The binder covered a surface of a Rieske domain-containing protein from Clupeocephala that combined a helical patch, several strands and the loops around them. The binder was an antibody Fv, with its heavy chain mainly over the helical patch and its light chain along the strands.

Target sequence: MVHMSSEEETSRTSSSPSSPSSSSSLPTLHFIGKKEDIVRARRVTKLVNGCREVLVLYHQGQLYAMDTRCYHSGGDLQDGDIEEFNGRLCIVCPWHKYKITLAEGEGLYQAVENPTVKPLRTHWCSKGVKQRIHKVTENNGDVYVMLNDSIDPIESDIYQTEKYRTACFKVQPKVKSKKL

Starting design: VH: EVQLVESGGGLVQPGGSLRLSCAASGFYFSLSLMNWVRQAPGKGLEWVGEIEPMFKDGTTHYAESVKGRFTISRDDSKNSLYLQMNSLKTEDTAVYYCAREPVPYPGRGGSPEYKSPWGQGTTVTVSS VL: DIVMTQTPLSLSVTPGQPASISCKSSQSYLDINEDMRINWVLQKPGQSPQRLIYEVSNRDSGVPDRFSGSGSGTDFTLKISRVEAEDVGVYYCMQNDPPITFGQGTKLEIK

Here is the predicted structure of the unmutated complex.
Amino acid sequence: MVHMSSEEETSRTSSSPSSPSSSSSLPTLHFIGKKEDIVRARRVTKLVNGCREVLVLYHQGQLYAMDTRCYHSGGDLQDGDIEEFNGRLCIVCPWHKYKITLAEGEGLYQAVENPTVKPLRTHWCSKGVKQRIHKVTENNGDVYVMLNDSIDPIESDIYQTEKYRTACFKVQPKVKSKKL
Amino acid sequence: EVQLVESGGGLVQPGGSLRLSCAASGFYFSLSLMNWVRQAPGKGLEWVGEIEPMFKDGTTHYAESVKGRFTISRDDSKNSLYLQMNSLKTEDTAVYYCAREPVPYPGRGGSPEYKSPWGQGTTVTVSS
Amino acid sequence: DIVMTQTPLSLSVTPGQPASISCKSSQSYLDINEDMRINWVLQKPGQSPQRLIYEVSNRDSGVPDRFSGSGSGTDFTLKISRVEAEDVGVYYCMQNDPPITFGQGTKLEIK
Repeated sequence: MVHMSSEEETSRTSSSPSSPSSSSSLPTLHFIGKKEDIVRARRVTKLVNGCREVLVLYHQGQLYAMDTRCYHSGGDLQDGDIEEFNGRLCIVCPWHKYKITLAEGEGLYQAVENPTVKPLRTHWCSKGVKQRIHKVTENNGDVYVMLNDSIDPIESDIYQTEKYRTACFKVQPKVKSKKL
Repeated sequence: EVQLVESGGGLVQPGGSLRLSCAASGFYFSLSLMNWVRQAPGKGLEWVGEIEPMFKDGTTHYAESVKGRFTISRDDSKNSLYLQMNSLKTEDTAVYYCAREPVPYPGRGGSPEYKSPWGQGTTVTVSS
Repeated sequence: DIVMTQTPLSLSVTPGQPASISCKSSQSYLDINEDMRINWVLQKPGQSPQRLIYEVSNRDSGVPDRFSGSGSGTDFTLKISRVEAEDVGVYYCMQNDPPITFGQGTKLEIK
């Protein structure tokens, strides 16, 4: 199982969100794990701040963090392949093969120029930012995530709501369970 | 088994109202995008509207022919989908089906694996 | 609205012979790598509609392998390699972007 979380994340960072009374307005660092462990596993999923499922991954010397659920339909990016398209490094959602840039969270696609011409001609485009990217920092071999809590909505946000989690847990079909 | 059972159809005069229900079982209703589709006598299929899951705020979309007159709602605690039809016209006469879009929380392999989840339909007749 | 145009609208086929139904959309999807959301639905006489094919080419569970879907851009095709008596009914293509639209239907009959 790729979801073996090693530890529940409770932030032990030097940030002090409890001192200011308005903790939601200040960014906090959330401990993810030892860099060595993340590099060995290549990626880890953590529930951060009790509310946000974040994928942290290591690729070619760099750490990246993003929302775990693909913006399109909630596919689990933990299972996505990392590939390069048009010079840009992407994670590919296993469900519908949507390509999300690791650094920016942009949705890449090949636009069809004239669908009536054979063979089809295409060029690379971006749908803009669709997946929320979080900041990764290191301190003395420890890896932390600072959640990107900008107020502008990003499409991956809907899979991070209590409504979504509750809908997932309401879940047994009334008749007989079927493997889903 | 996936089951969808429509009810509430009947005879109504033009300008009247009717409320259809769809009882769902055998799938993750609370994660599903649900549709109403109708078929006038001797005609093809026509989409009426959709409602997204409540985690997406239950957003609805409607065909232009029914916009402003029909309202789709859902009750996830009862696995039920509803169609409130107001200001009915004779051209609204049809068999009404509820239908699920592909499983929005599919098995871990991605693509939907279930048979098409269309109900048996309920007949609405709008005539004087 | 995306208009889906089916041809032919009626088809008589001798049992055992192939059949082919065309569906053309008024718009292409912009992304060639995104799975097309074209479904094929069969309505047998006196029955409610049933999905046969989803996402252009994937057979629904229990659909015989004599049914196949294909296509790209704006042109999509449903093929039946050997028509059987149980295949009679009306076949619809549909696209799943709201507002969802159906083709006019193709009535298949045995001759």

Binder residues carry the prefix H: or L: for the heavy or light chain, and target residues carry none. Numbering is sequential along each chain. All structures and effects on binding were computed, and none was measured in a laboratory. Each mutant was made from, and compared with, the best design so far, called the working design.

The first mutant combined H:Y28Q and H:D57W. H:Tyr28 had rested against Val171, Gln172 and Pro173, and H:Asp57 had formed a salt bridge with Lys163. Set against the starting design, it was predicted to be an equivalent binder, and it was not kept. Both new side chains only grazed the target, but a shifted pose brought H:Pro104 onto His96 and H:Tyr105 onto Trp95, perhaps compensating.

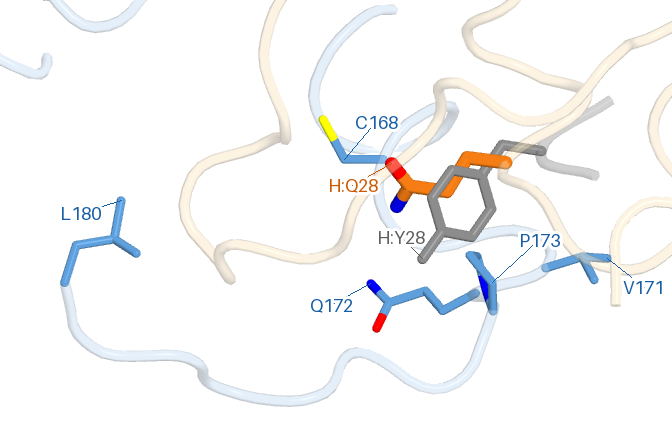
H:Y28Q near Val171, Gln172 and Pro173, with the old side chain gray, the new one orange and target residues blue. In every panel, a dashed line is a polar contact in that particular model; the text follows the consensus of the predictions, so the two can differ.

H:S30Y replaced a serine that hydrogen-bonded to the backbone of Ala167. The predicted outcome for binding was a loss. No reliable pose emerged, but a bulky ring probably could not fit where the small hydroxyl approached the helix.

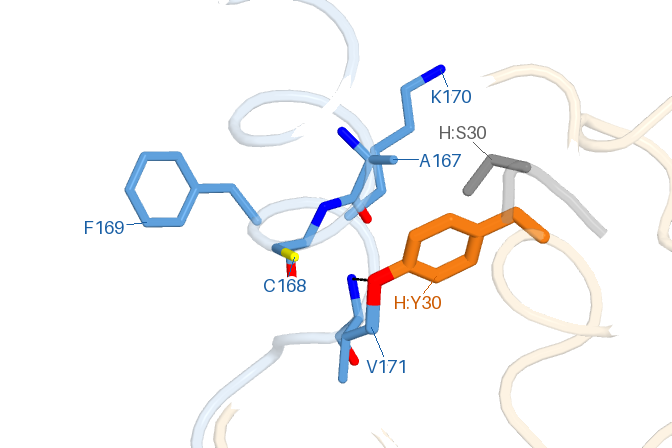
H:S30Y near Ala167, Cys168 and Val171.

H:D57Y exchanged the aspartate paired with Lys163 for tyrosine. The target was expected to find this mutant an unchanged partner, so aspartate stayed. The tyrosine lay against Ile158. As in the tryptophan mutant, the salt bridge seemed replaceable.

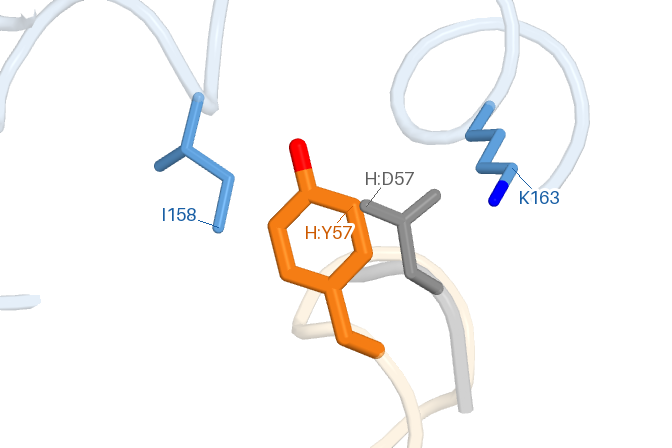
H:D57Y with Ile158 and Lys163.

H:F27M and H:K56Y changed a phenylalanine without steady target contact and a lysine that leaned on Ile158. Predicted binding moved downward. The pose was too uncertain to explain the loss or assign it to either edit.

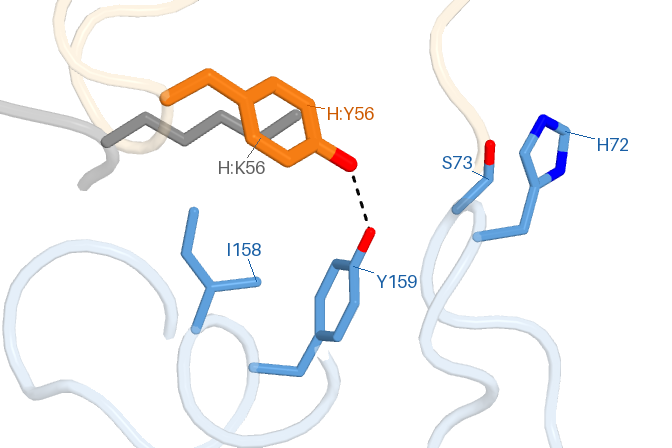
H:K56Y near His72, Ser73, Ile158 and Tyr159.

H:F55V was paired with L:L30S. H:Phe55 had nestled among Tyr159, Lys163 and Tyr164, while L:Leu30 shared a backbone hydrogen bond with Val112. The pair seemed to hurt modelled binding severely. The complex could not be placed with confidence. Both edits removed hydrophobic bulk, and either might have mattered.

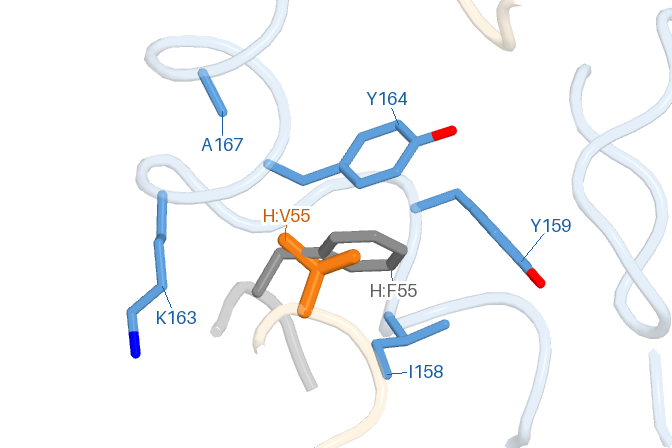
H:F55V among Tyr159, Lys163 and Tyr164.

H:F55L altered only the phenylalanine on that helical patch. Under this edit, predicted binding was far worse. No dependable pose resulted. Since leucine is also hydrophobic, the site probably needed the size and flat face of an aromatic ring.

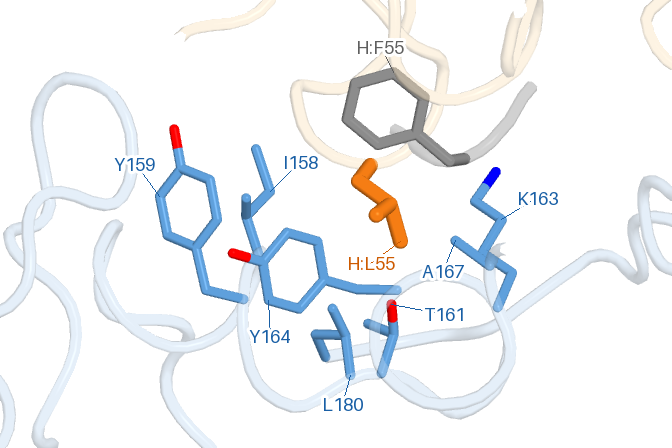
H:F55L among Ile158, Tyr159, Lys163 and Tyr164.

H:S30F and H:G107L replaced the serine bonded to Ala167 and a glycine with no regular target contact. Set against the working design, this mutant was a weaker predicted binder. Its pose was unresolved. Crowding by a ring at H:30 was again plausible, although the leucine could have contributed.

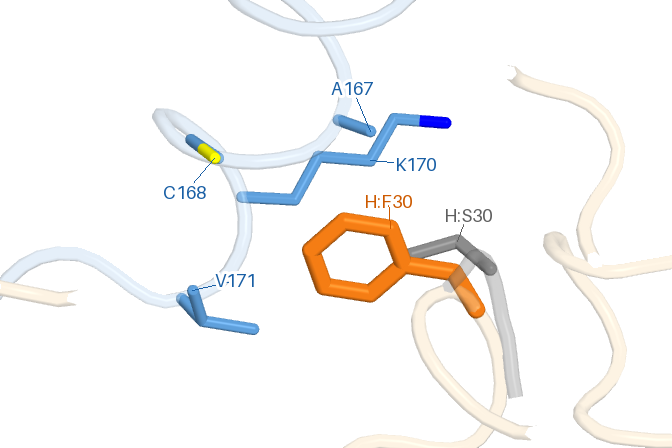
H:S30F near Ala167, Lys170 and Val171.

H:Y28T put threonine in place of the tyrosine lying on Val171, Gln172 and Pro173. The computed outcome for binding was a gain, and this mutant became the working design. The pose shifted, with threonine just brushing Ala167 and Lys170. Such light contacts did not explain the gain, and the earlier glutamine mutant had also shed the ring without benefit, though alongside another edit.

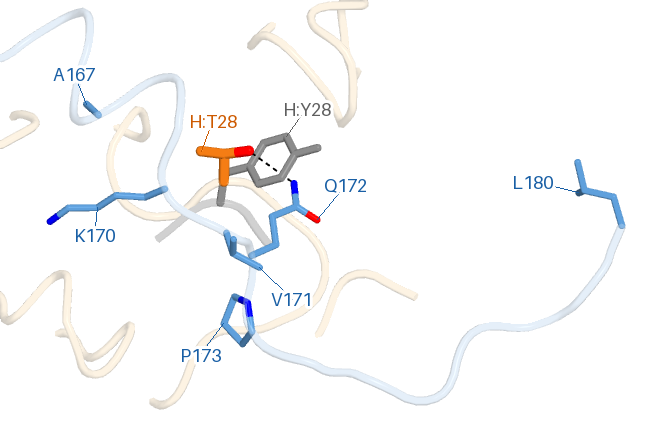
H:Y28T near Ala167, Lys170, Val171 and Pro173.

H:P112L and L:S28F changed a proline without lasting target contact and a serine that touched Pro115. The target was predicted to find this an equally good partner, and neither edit was retained. Phenylalanine reached Val112, Pro115 and Leu120, L:Asn33 gained a hydrogen bond to Lys99, and the new leucine found no steady partner. Added contacts thus did not guarantee improvement.

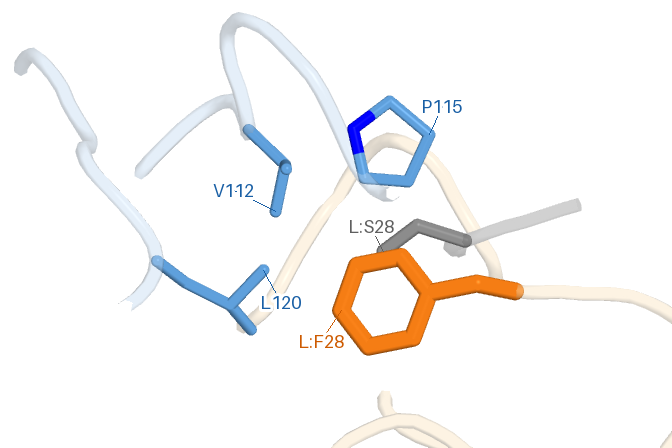
L:S28F with Val112, Pro115 and Leu120.

H:P104S came with L:I32M. The proline had rested on His96, while the isoleucine shared a backbone hydrogen bond with Gln110 and fitted against Gln110, Val112 and Thr122. The direction of predicted binding was downward. In a shifted pose, the serine's backbone bonded to Trp95, but methionine only skimmed Tyr109 and Lys127, and L:Ser28 left Pro115. A loosened hold on the strands was a plausible cause.

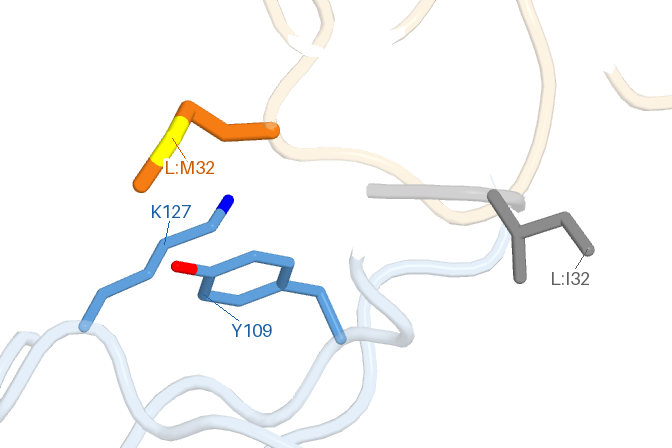
L:I32M near Tyr109 and Lys127, with the old binder laid onto the new pose.

H:M54E and H:P106G replaced residues that lightly touched Lys163 and Trp95, respectively. Together they seemed to help modelled binding, and both entered the working design. Glutamate still only grazed Lys163, but the pose shifted and glycine formed a backbone-to-backbone hydrogen bond with Ser73. H:Tyr105 settled against Ser73 and Tyr159, and L:Gln27 replaced L:Ser28 on Pro115. Glycine offers flexibility and an amide hydrogen that proline lacks, which may have allowed the new bond, although neither edit was tested alone.

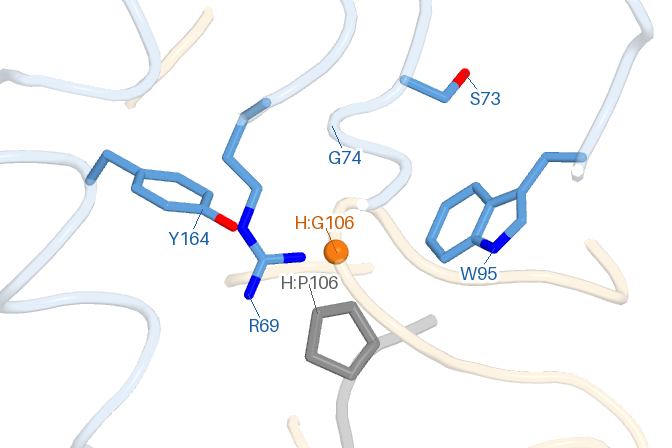
H:P106G near Ser73, Gly74 and Trp95, with the old binder laid onto the new pose.

H:F55V and H:G106P removed the ring now surrounded by Ile158, Tyr159, Lys163, Tyr164 and Ala167, and the glycine bonded to Ser73. Under these edits, computed binding was far worse. No trustworthy pose remained. The result fitted a need for the ring, and proline may have added to the cost.

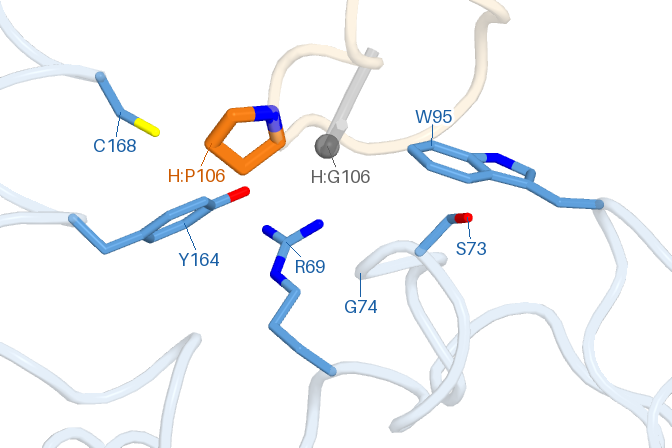
H:G106P near Ser73, Gly74 and Trp95.

H:G26Q and H:F55N changed a glycine with no consistent target contact and the same phenylalanine on the helical patch. Against the working design, this mutant was predicted to be a much weaker binder. Its placement was uncertain, but small, polar asparagine was probably a poor match for that largely hydrophobic site.

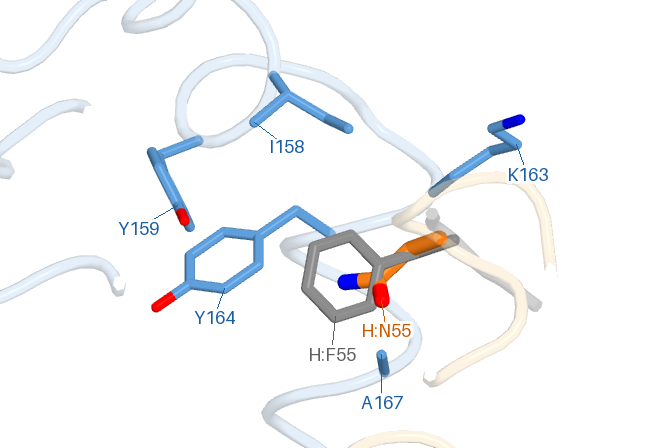
H:F55N among Tyr159, Lys163 and Tyr164, with the mutant laid onto the earlier design's pose.

H:S30V and H:P104F replaced the serine bonded to Ala167 and a proline that now brushed Trp95. The predicted outcome was a large loss of binding. Valine met Val171, and phenylalanine made no steady contact. As the pose shifted, H:Val103 left Trp95, H:Tyr105 left Tyr159, and H:Gly106 lost its bond to Ser73. Valine cannot supply serine's hydrogen bond, and the proline may have shaped its loop, so either edit could have been responsible.

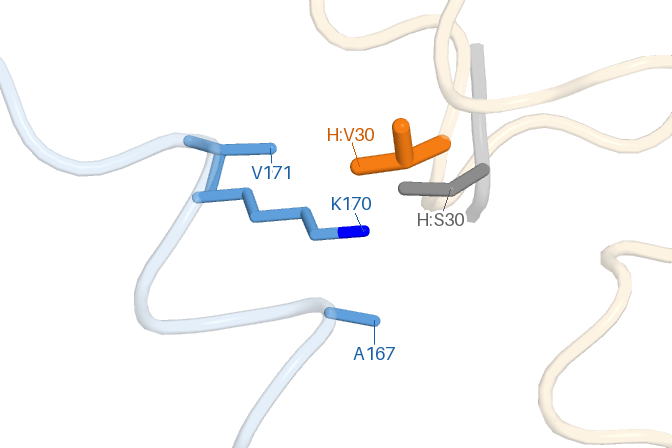
H:S30V near Ala167, Lys170 and Val171.

H:Y105G deleted the side chain lying against Ser73 and Tyr159. The target was expected to find this mutant a looser partner. Glycine scarcely reached Trp95, and the pose moved. H:Pro104 gained contact with Trp95 and His96, but the backbone bonds to Ser73 and Val112 disappeared, as did the contact of L:Gln27 with Pro115. The tyrosine apparently helped position both chains.

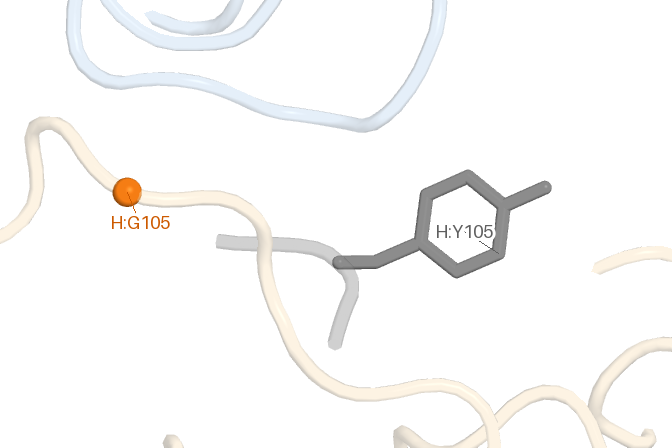
H:Y105G, with the old binder laid onto the new pose and no target residue close enough to draw.

H:G107R and L:D31E changed a glycine lacking steady contact and an aspartate that touched Tyr109 and formed a salt bridge with Lys127. Under this pair, predicted binding was worse. Glutamate kept both interactions and arginine grazed Trp95, but L:Gln27 and L:Leu30 lost Pro115, and L:Ile32 lost Thr122. The longer acid may have displaced its loop, or H:107 may have needed glycine's small size.

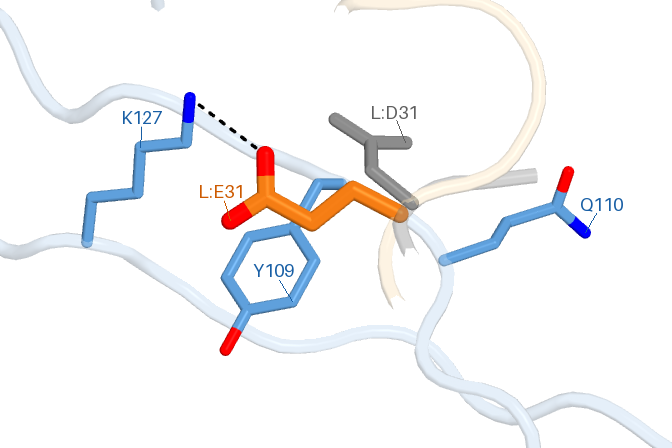
L:D31E with Tyr109, Gln110 and Lys127.

H:G106Y and L:D31Q replaced the glycine bonded to Ser73 and the aspartate paired with Lys127. They seemed to hurt computed binding greatly. In a shifted pose, tyrosine found no stable contact and glutamine only brushed Gln110. H:Tyr105 left Ser73 and Tyr159, and L:Gln27 left Pro115. Losing the backbone bond and the salt bridge together probably unsettled both chains.

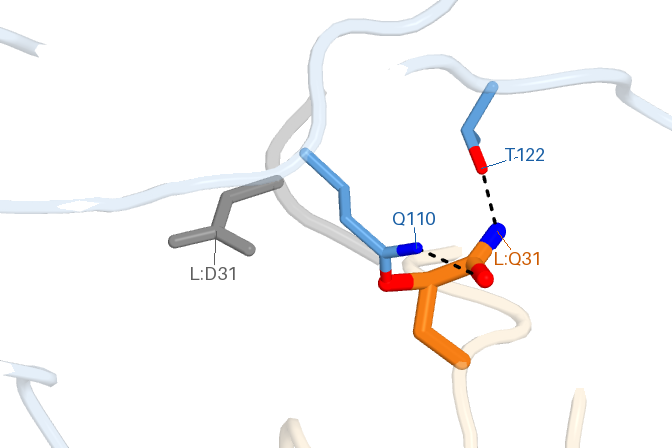
L:D31Q near Gln110 and Thr122, with the old binder laid onto the new pose.

The best design overall carried H:Y28T, H:M54E and H:P106G. It was predicted to bind far better than the start, with moderate confidence in the modelled interface.

Final design: VH: EVQLVESGGGLVQPGGSLRLSCAASGFTFSLSLMNWVRQAPGKGLEWVGEIEPEFKDGTTHYAESVKGRFTISRDDSKNSLYLQMNSLKTEDTAVYYCAREPVPYGGRGGSPEYKSPWGQGTTVTVSS VL: DIVMTQTPLSLSVTPGQPASISCKSSQSYLDINEDMRINWVLQKPGQSPQRLIYEVSNRDSGVPDRFSGSGSGTDFTLKISRVEAEDVGVYYCMQNDPPITFGQGTKLEIK

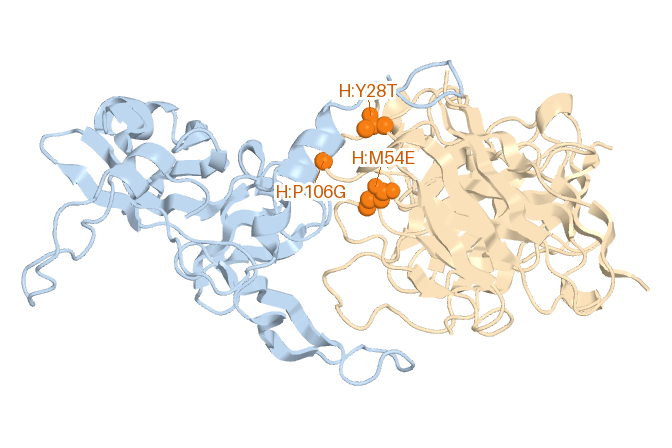
The final complex, with the target pale blue, the binder pale orange and side chains that differ from the start as orange spheres.

On the helical patch, the predictions favored an aromatic ring at H:55 and a small hydrogen-bonding serine at H:30 facing Ala167. Threonine was preferred to tyrosine at H:28, while H:57 tolerated aromatic replacements. Beside Ser73, they favored tyrosine at H:105, reaching across to Tyr159, and a backbone-bonding glycine at H:106, accepted together with glutamate at H:54. Along the strands, paired edits pointed to keeping hydrophobic L:Leu30 and L:Ile32, with their backbone bonds to Val112 and Gln110, and a short acid at L:31 for Lys127. The changes to avoid were removing the ring at H:55 or H:105 and enlarging H:30, and, less certainly, replacing H:Pro104 or adding bulk at H:106 or H:107.